# Side-chain changes at the interface of a minibinder with ZTL

The target was the ZTL protein, represented by a sequence that may be a single domain of it.

Target sequence: MGNILVLAGVNGAGKSSLLGTLLQEDGASWYNPDAFTRQLVEQGWTLEEANAQAWQEGVRRLRQAMADGSDFAFETTLGATTIPRLLREASVQHTVAVWFCGLATVDLHVQRVAARVAAGGHAIPEHKIRARYDTSRANLIALLPHLAVLHVYDNSAPADAAGQAAPMLVLELDRSGLHYPQTPAELAQVPDWAKPIVMAALETRRVS

The site lay near the C-terminus of this sequence, on a largely helical surface with adjoining loop and strand residues. It was addressed by a 76-residue minibinder.

Starting binder: RKRREDEEIMSAFAKEVKEKIKEVFPLTDEDEDEIDDLGEIVIALFRSGFDLEEVIILFLMRLGNILEKIKKRRKR

Structure prediction before any mutation:
Amino acid sequence: MGNILVLAGVNGAGKSSLLGTLLQEDGASWYNPDAFTRQLVEQGWTLEEANAQAWQEGVRRLRQAMADGSDFAFETTLGATTIPRLLREASVQHTVAVWFCGLATVDLHVQRVAARVAAGGHAIPEHKIRARYDTSRANLIALLPHLAVLHVYDNSAPADAAGQAAPMLVLELDRSGLHYPQTPAELAQVPDWAKPIVMAALETRRVS
Amino acid sequence: RKRREDEEIMSAFAKEVKEKIKEVFPLTDEDEDEIDDLGEIVIALFRSGFDLEEVIILFLMRLGNILEKIKKRRKR
């Protein structure tokens, strides 16, 4: 049974820092649609065309892995409709694992994207970031019963003096059950943005 | 919002529900512990600012699961 590995989060969440610390020795070649977009823009494509092409290529690779039972690892905002639907379908014959990274507020996402654009990244319309903030969480909640693994992190804290991010664990579950949060003290630490996700996990992770 | 008043009401509700269950279902010590643990989690969720409607739904769903387990054991 093949593995589908998903690094999810709205633009600006800090997915790349999670990738480097959690997933670097899995042997997977991660598809990054933003990197694909950058390559196409450097080749002369408009940003709009490049984004559309990067999205289509991600869907094509995911469908191919679903069809041939192979592994696939990729990054996504999880903010649209097609990828969440395909992941639900894939869960019938693949192990689907998600690492989701989020920030306390949508304004923080907007601020961090703006900083990245100032440093040479490509622009993302603010209204898309705002829409994805809501839809990515709703999509994750809807997927939750179908996931073999889900880890959720809050990456709101600024990097320390050495430039190191310190993502805070919010939720950890697998097929054997919910592993974090379990105690009243741990529940008290759940950030507001993630409370609907943790609530949904508590509702669905009694093994039955 | 009147969260402290609502928290006190939720705690009293959970205790009353448990007492009513004991009148109808033969509870083992483990069953009672499980129901007590559920009540503690429900109160912690409410105290921590989780949505009240969802907390009530969680309580009822998990309690129902516990009671179905007891019902199956009784029939056998």

Binder helices 2 and 3 and the loop between them faced the site. Below, residues numbered up to 76 belong to the binder and all higher numbers to the target. Every structure and change in binding was predicted, and none was measured.

## Helix 2 and the adjoining loop

The first variant combined I41→W in helix 2 with F50→W in the loop. I41 had rested against L187, and F50 against V190, K195, V198 and M199. With these mutations, the binder was predicted to bind less strongly. No reliable pose emerged, perhaps because at least one of the bulky indole rings could not be accommodated.

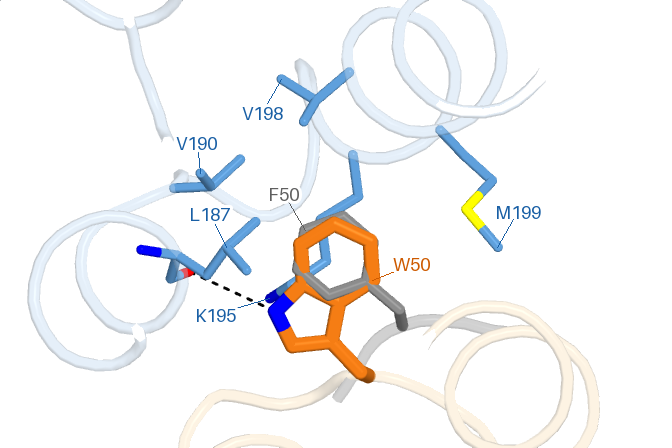
F50→W near target L187, V190, K195, V198 and M199, with the old side chain in gray, the new one in orange and target residues in blue. Each close-up shows one of several predicted models, with close polar atoms joined by dashes; the text follows the consensus of the predictions, so the two can differ.

A44→Y and L45→I altered neighbors in helix 2, where A44 had touched P184 and L45 had met L187, M199 and L202. This variant was predicted to lose much of its affinity. It could not be placed with confidence. Tyrosine may have crowded P184, or β-branched isoleucine may have fitted less well than leucine.

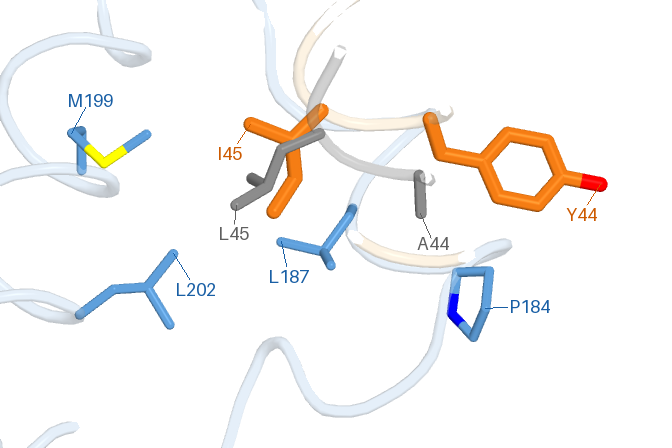
L45→I and A44→Y near target P184, L187, M199 and L202.

I41→M and S48→N replaced the isoleucine beside L187 and a helix 2 serine that made a backbone hydrogen bond to K195. Were they adopted, the target was expected to be held about equally tightly, so the starting design was retained. M41 only grazed L187 and L202, whereas N48 kept the hydrogen bond and also packed against A188. A small loss and a small gain may have cancelled.

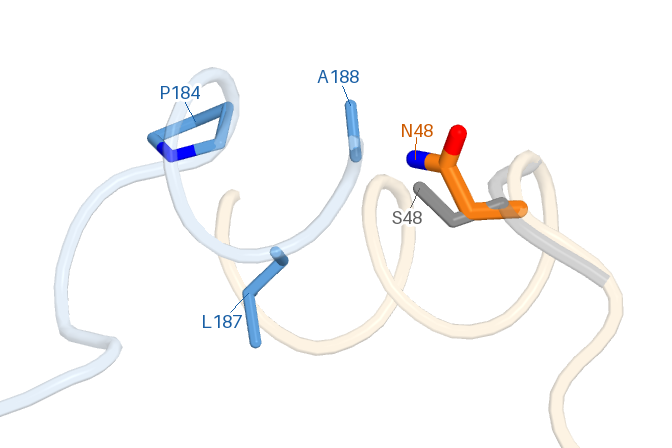
S48→N near target P184, L187 and A188.

## The face of helix 3

E54→R and L58→Y were both in helix 3. E54 had lain against M199, close to the like charge of E203, and L58 had contacted M199, L202 and E203. Edited in this way, the binder was predicted to bind more strongly, and it became the best design so far. R54 still packed on M199 and formed a salt bridge with E203, while Y58 covered M199 and L202. L45 lost contact with M199, and R62 lost a hydrogen bond to the L202 backbone. Turning repulsion into attraction plausibly outweighed these losses, although the tyrosine may also have contributed.

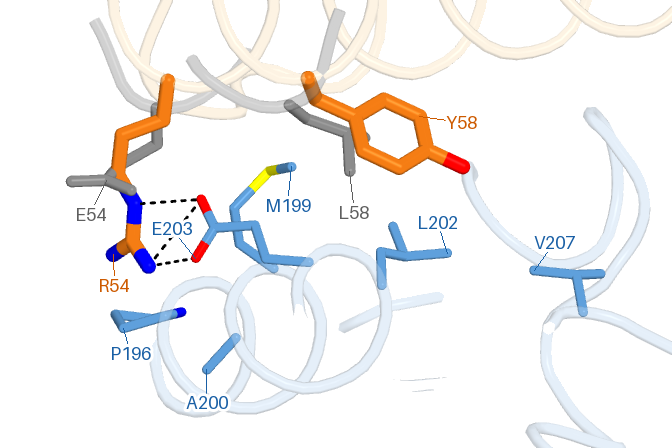
L58→Y and E54→R near target M199, A200, L202 and E203.

## Positions around helix 2

The next variant paired A12→K, at a helix 1 position with no stable target contact, with S48→N at the serine hydrogen-bonded to K195. It was predicted to gain affinity, and both mutations were carried forward. K12 made no lasting contact, and N48 again added packing against A188 while preserving the backbone bond. That packing was the visible candidate for the gain, but the asparagine was never tested alone.

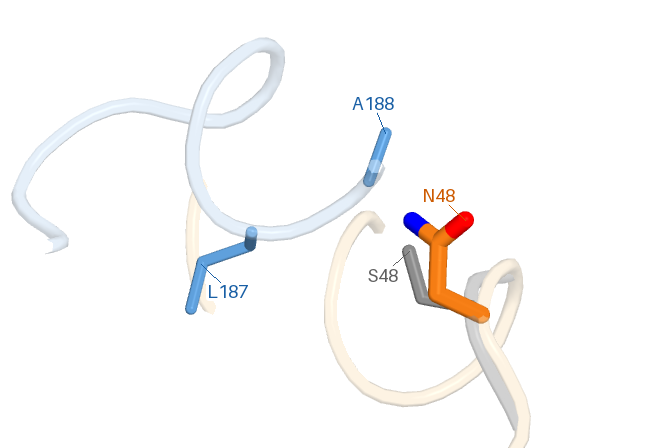
S48→N beside target L187 and A188.

A44→M and N48→R lengthened the side chains that met P184 and, at position 48, A188 and K195. With this pair, the modelled hold on the target was far weaker. No dependable pose was found. Methionine may have been too large for the space beside P184, and arginine would have brought a positive charge near K195.

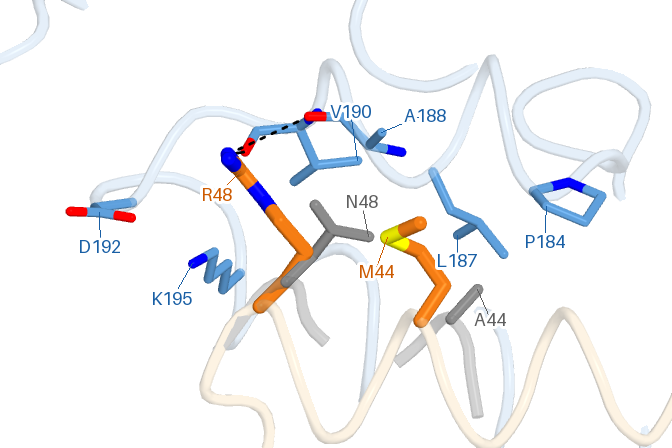
N48→R and A44→M near target P184, A188, D192 and K195.

L38→F and I41→Y in helix 2 were combined with N65→D and E68→K in helix 3. Only I41 had been in steady contact, by this stage with T183, P184 and L187. So edited, the binder was predicted to bind more strongly, and all four mutations entered the best design so far. Y41 hydrogen-bonded to the P181 backbone and packed against P181, Q182, T183, L187 and L202. D65 lay against R206 and formed a salt bridge with it, F50 gained contact with L187, and F38 and K68 made no persistent contact. Tyrosine, a broad ring with a polar tip, appeared well suited to the target's loop, but its share of the gain was not isolated.

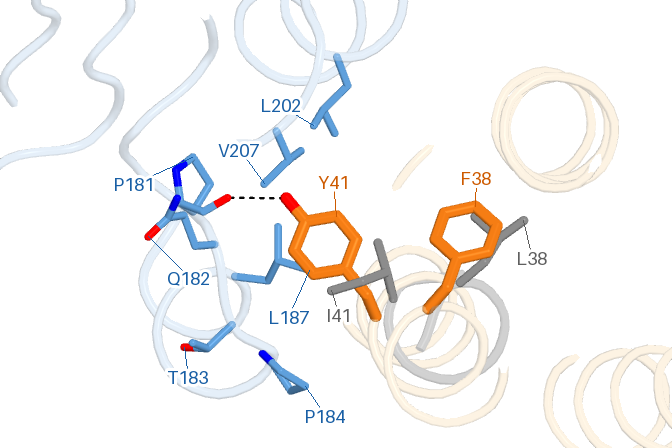
I41→Y and L38→F near target P181, Q182, T183, L187 and L202.

## Positions 41 and 50 and their neighbors

Y41→D, N48→L, G49→A and F50→L were introduced together. Y41 had spanned P181 to T183, L187 and L202, and N48 had engaged A188 and K195. In the loop, G49 had brushed K195, and F50 had sat among L187, V190, K195, V198 and M199. The variant was predicted to suffer a large loss of affinity. Its placement was uncertain, possibly because both aromatic rings were gone and a charge now faced a mostly nonpolar surface.

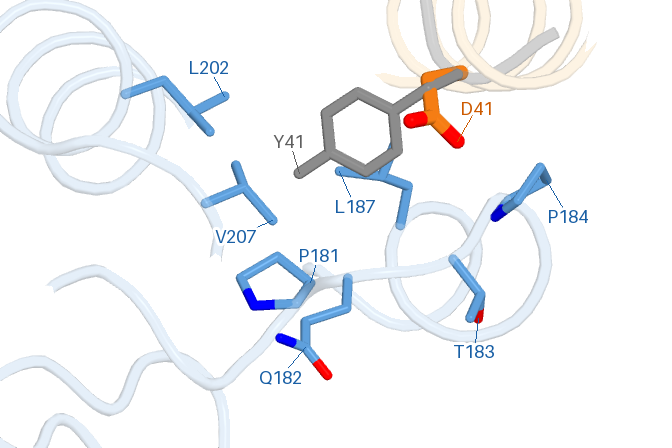
Y41→D laid onto the earlier design's pose, near target P181, Q182, T183, L187 and L202.

F50→Q and R54→Q put glutamine in place of the ring in that hydrophobic patch and of the arginine that met M199 and E203. Were they adopted, the target was expected to be held much more weakly. No convincing pose was obtained. A neutral, polar amide would probably replace neither the ring's packing nor the salt bridge.

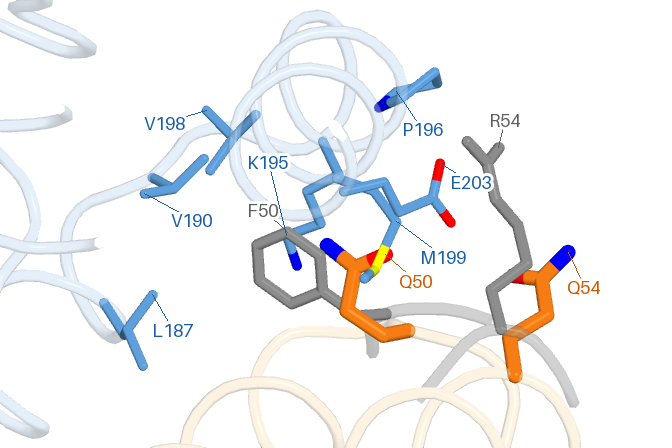
F50→Q and R54→Q laid onto the earlier design's pose, near target V190, K195, V198, M199 and E203.

Y41→D and F50→L were then made on their own, removing the tyrosine at P181 and the phenylalanine at V190 and V198. With these two mutations, the binder was predicted to bind far less strongly. The pose was again unresolved. The changes at 48 and 49 had therefore not been needed for a large loss, although the effects of the two ring replacements remained inseparable.

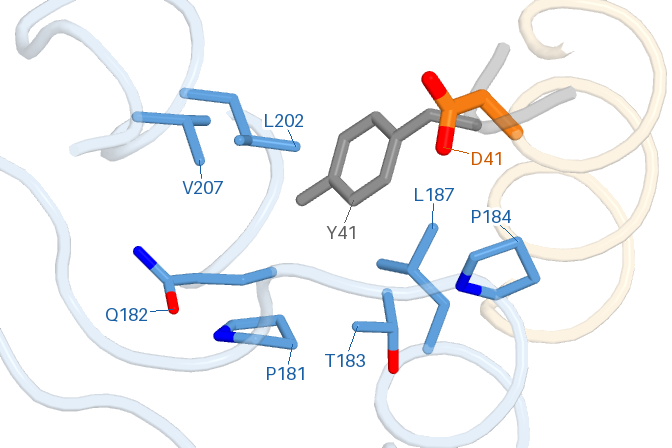
Y41→D laid onto the earlier design's pose, with target P181, T183, P184, L187 and L202.

## Helix 3 beside target L202

Y58→R and R62→Q changed the ring covering M199 and L202 and an arginine that, in the best design so far, hydrogen-bonded to the backbone of L202 and E203. This variant was predicted to lose affinity. R58 formed hydrogen bonds to the backbone of L202 and R205 but did not retain the packing, and Q62 made no stable contact. The new polar bonds apparently did not compensate for what was removed.

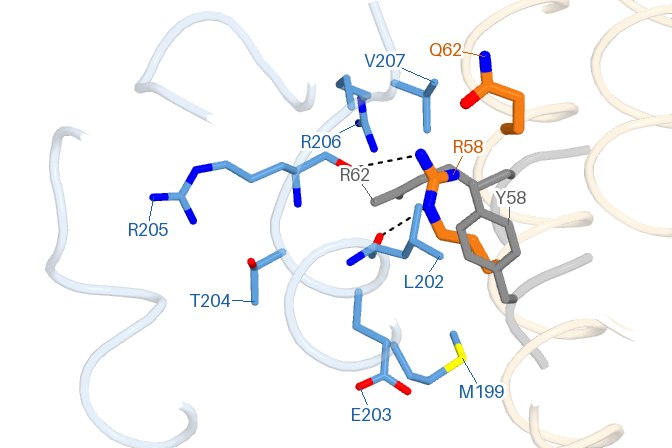
Y58→R and R62→Q near target M199, L202, E203 and R205.

## Positions away from the target

D33→K and G39→N changed two helix 2 residues that had no steady contact with the target. With both adopted, the target was predicted to be held more tightly, and this became the best design so far. Neither new residue engaged the target, so the contacts did not explain the gain. Replacing a flexible glycine may have steadied the helix.

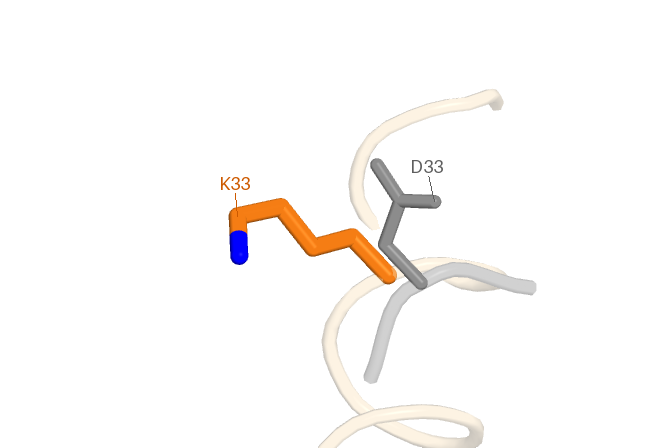
D33→K, with no target residue close enough to be drawn.

M10→F in helix 1 and D29→K in helix 2 likewise replaced residues without lasting target contacts. Carrying these mutations, the binder was predicted to bind about as strongly as before, and they were not kept. F10 and K29 also stayed clear of the target, consistent with the unchanged outcome.

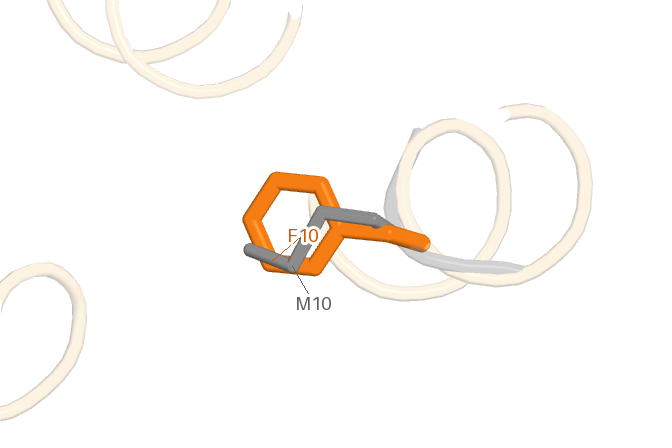
M10→F, with no target residue near enough to appear.

## Packing around target L187 and M199

Y41→F and F50→M altered the tyrosine bonded to the P181 backbone and the phenylalanine lying among L187, V190, K195, V198 and M199. The variant's predicted affinity was far lower. F41 still packed against Q182, T183, L187 and L202 but, lacking the hydroxyl, lost both the hydrogen bond and the contact with P181. M50 touched only M199 and E203, and N48 no longer met A188. The missing hydroxyl, the vacated hydrophobic patch or both may have been responsible.

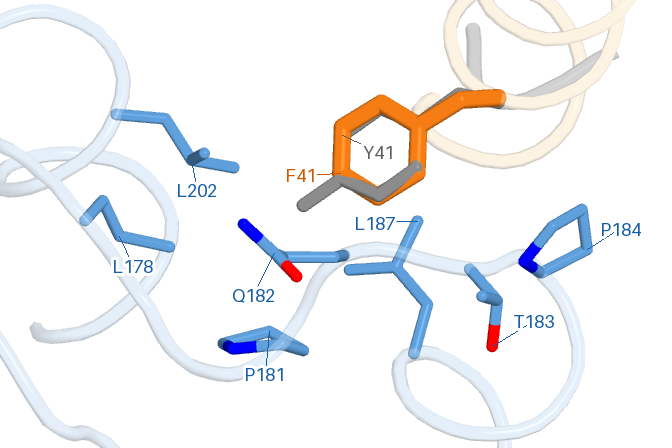
Y41→F near target P181, Q182, T183, L187 and L202.

L45→Y and F50→A were combined with V55→I and D65→S in helix 3. L45 had packed against L187 and L202, F50 had occupied its patch, V55 had skimmed M199, and D65 no longer had a steady partner. Were this set adopted, the target was expected to be held far more weakly. No trustworthy pose resulted. Alanine probably left the patch empty and tyrosine may have overfilled position 45, although no single cause could be assigned.

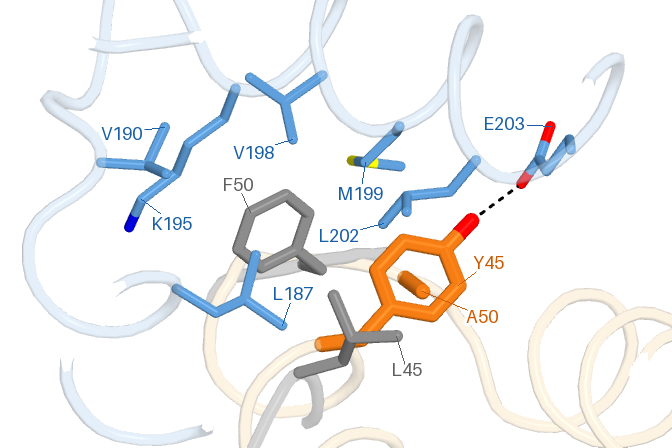
F50→A and L45→Y near target L187, V190, V198, M199 and L202.

V55→T and K71→I changed two helix 3 residues, the first lightly touching M199 and the second making no stable contact. With these mutations, the binder was predicted to bind about as strongly, and the best design so far was retained. T55 grazed M199 as the similarly shaped valine had, and I71 did not engage the target, suggesting that both positions were peripheral.

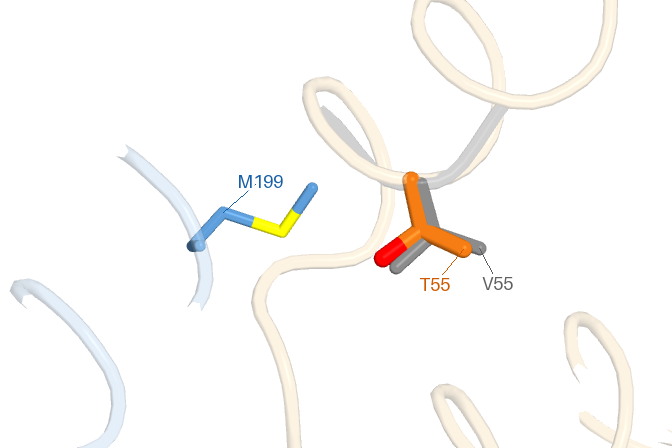
V55→T beside target M199.

## The resulting design and the preferences of the site

The best design overall carried A12→K, D33→K, L38→F, G39→N, I41→Y, S48→N, E54→R, L58→Y, N65→D and E68→K. It was predicted to bind far more strongly than the starting design, and its interface was modelled with confidence.

Final binder: RKRREDEEIMSKFAKEVKEKIKEVFPLTDEDEKEIDDFNEYVIALFRNGFDLERVIIYFLMRLGDILKKIKKRRKR

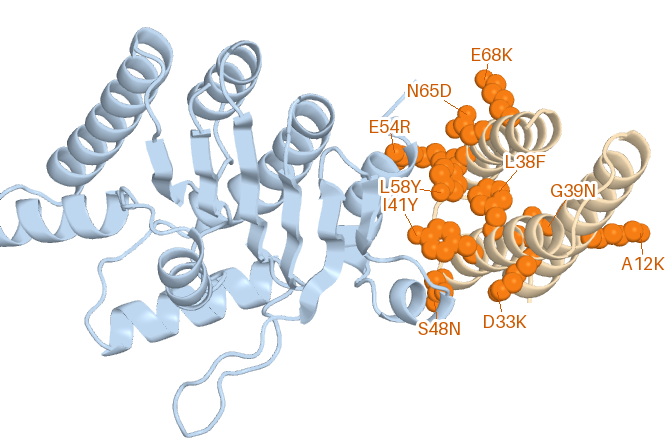
The whole final complex, with the target in pale blue, the binder in pale orange and side chains that differ from the start as orange spheres.

Because mutations were always made in groups, preferences at single positions remained inferences. The predictions favored a hydrophobic core with polar contacts at its edges. The core comprised F50 against L187, V190, K195, V198 and M199, L45 against L187 and L202, and Y58 over M199 and L202. At the edges, they favored a tyrosine at 41 that both packed and hydrogen-bonded to the P181 backbone, a small alanine at 44 against P184, a compact asparagine at 48 beside A188 and K195, and a positive arginine at 54 opposite E203.

The predictions argued against replacing F50, since every variant that did so fared worse, whether the substitute was larger, smaller or polar. They also disfavored variants that enlarged A44, replaced L45, put a long side chain at 48, removed the ring or hydroxyl of Y41, or traded the packing of Y58 for polar contacts.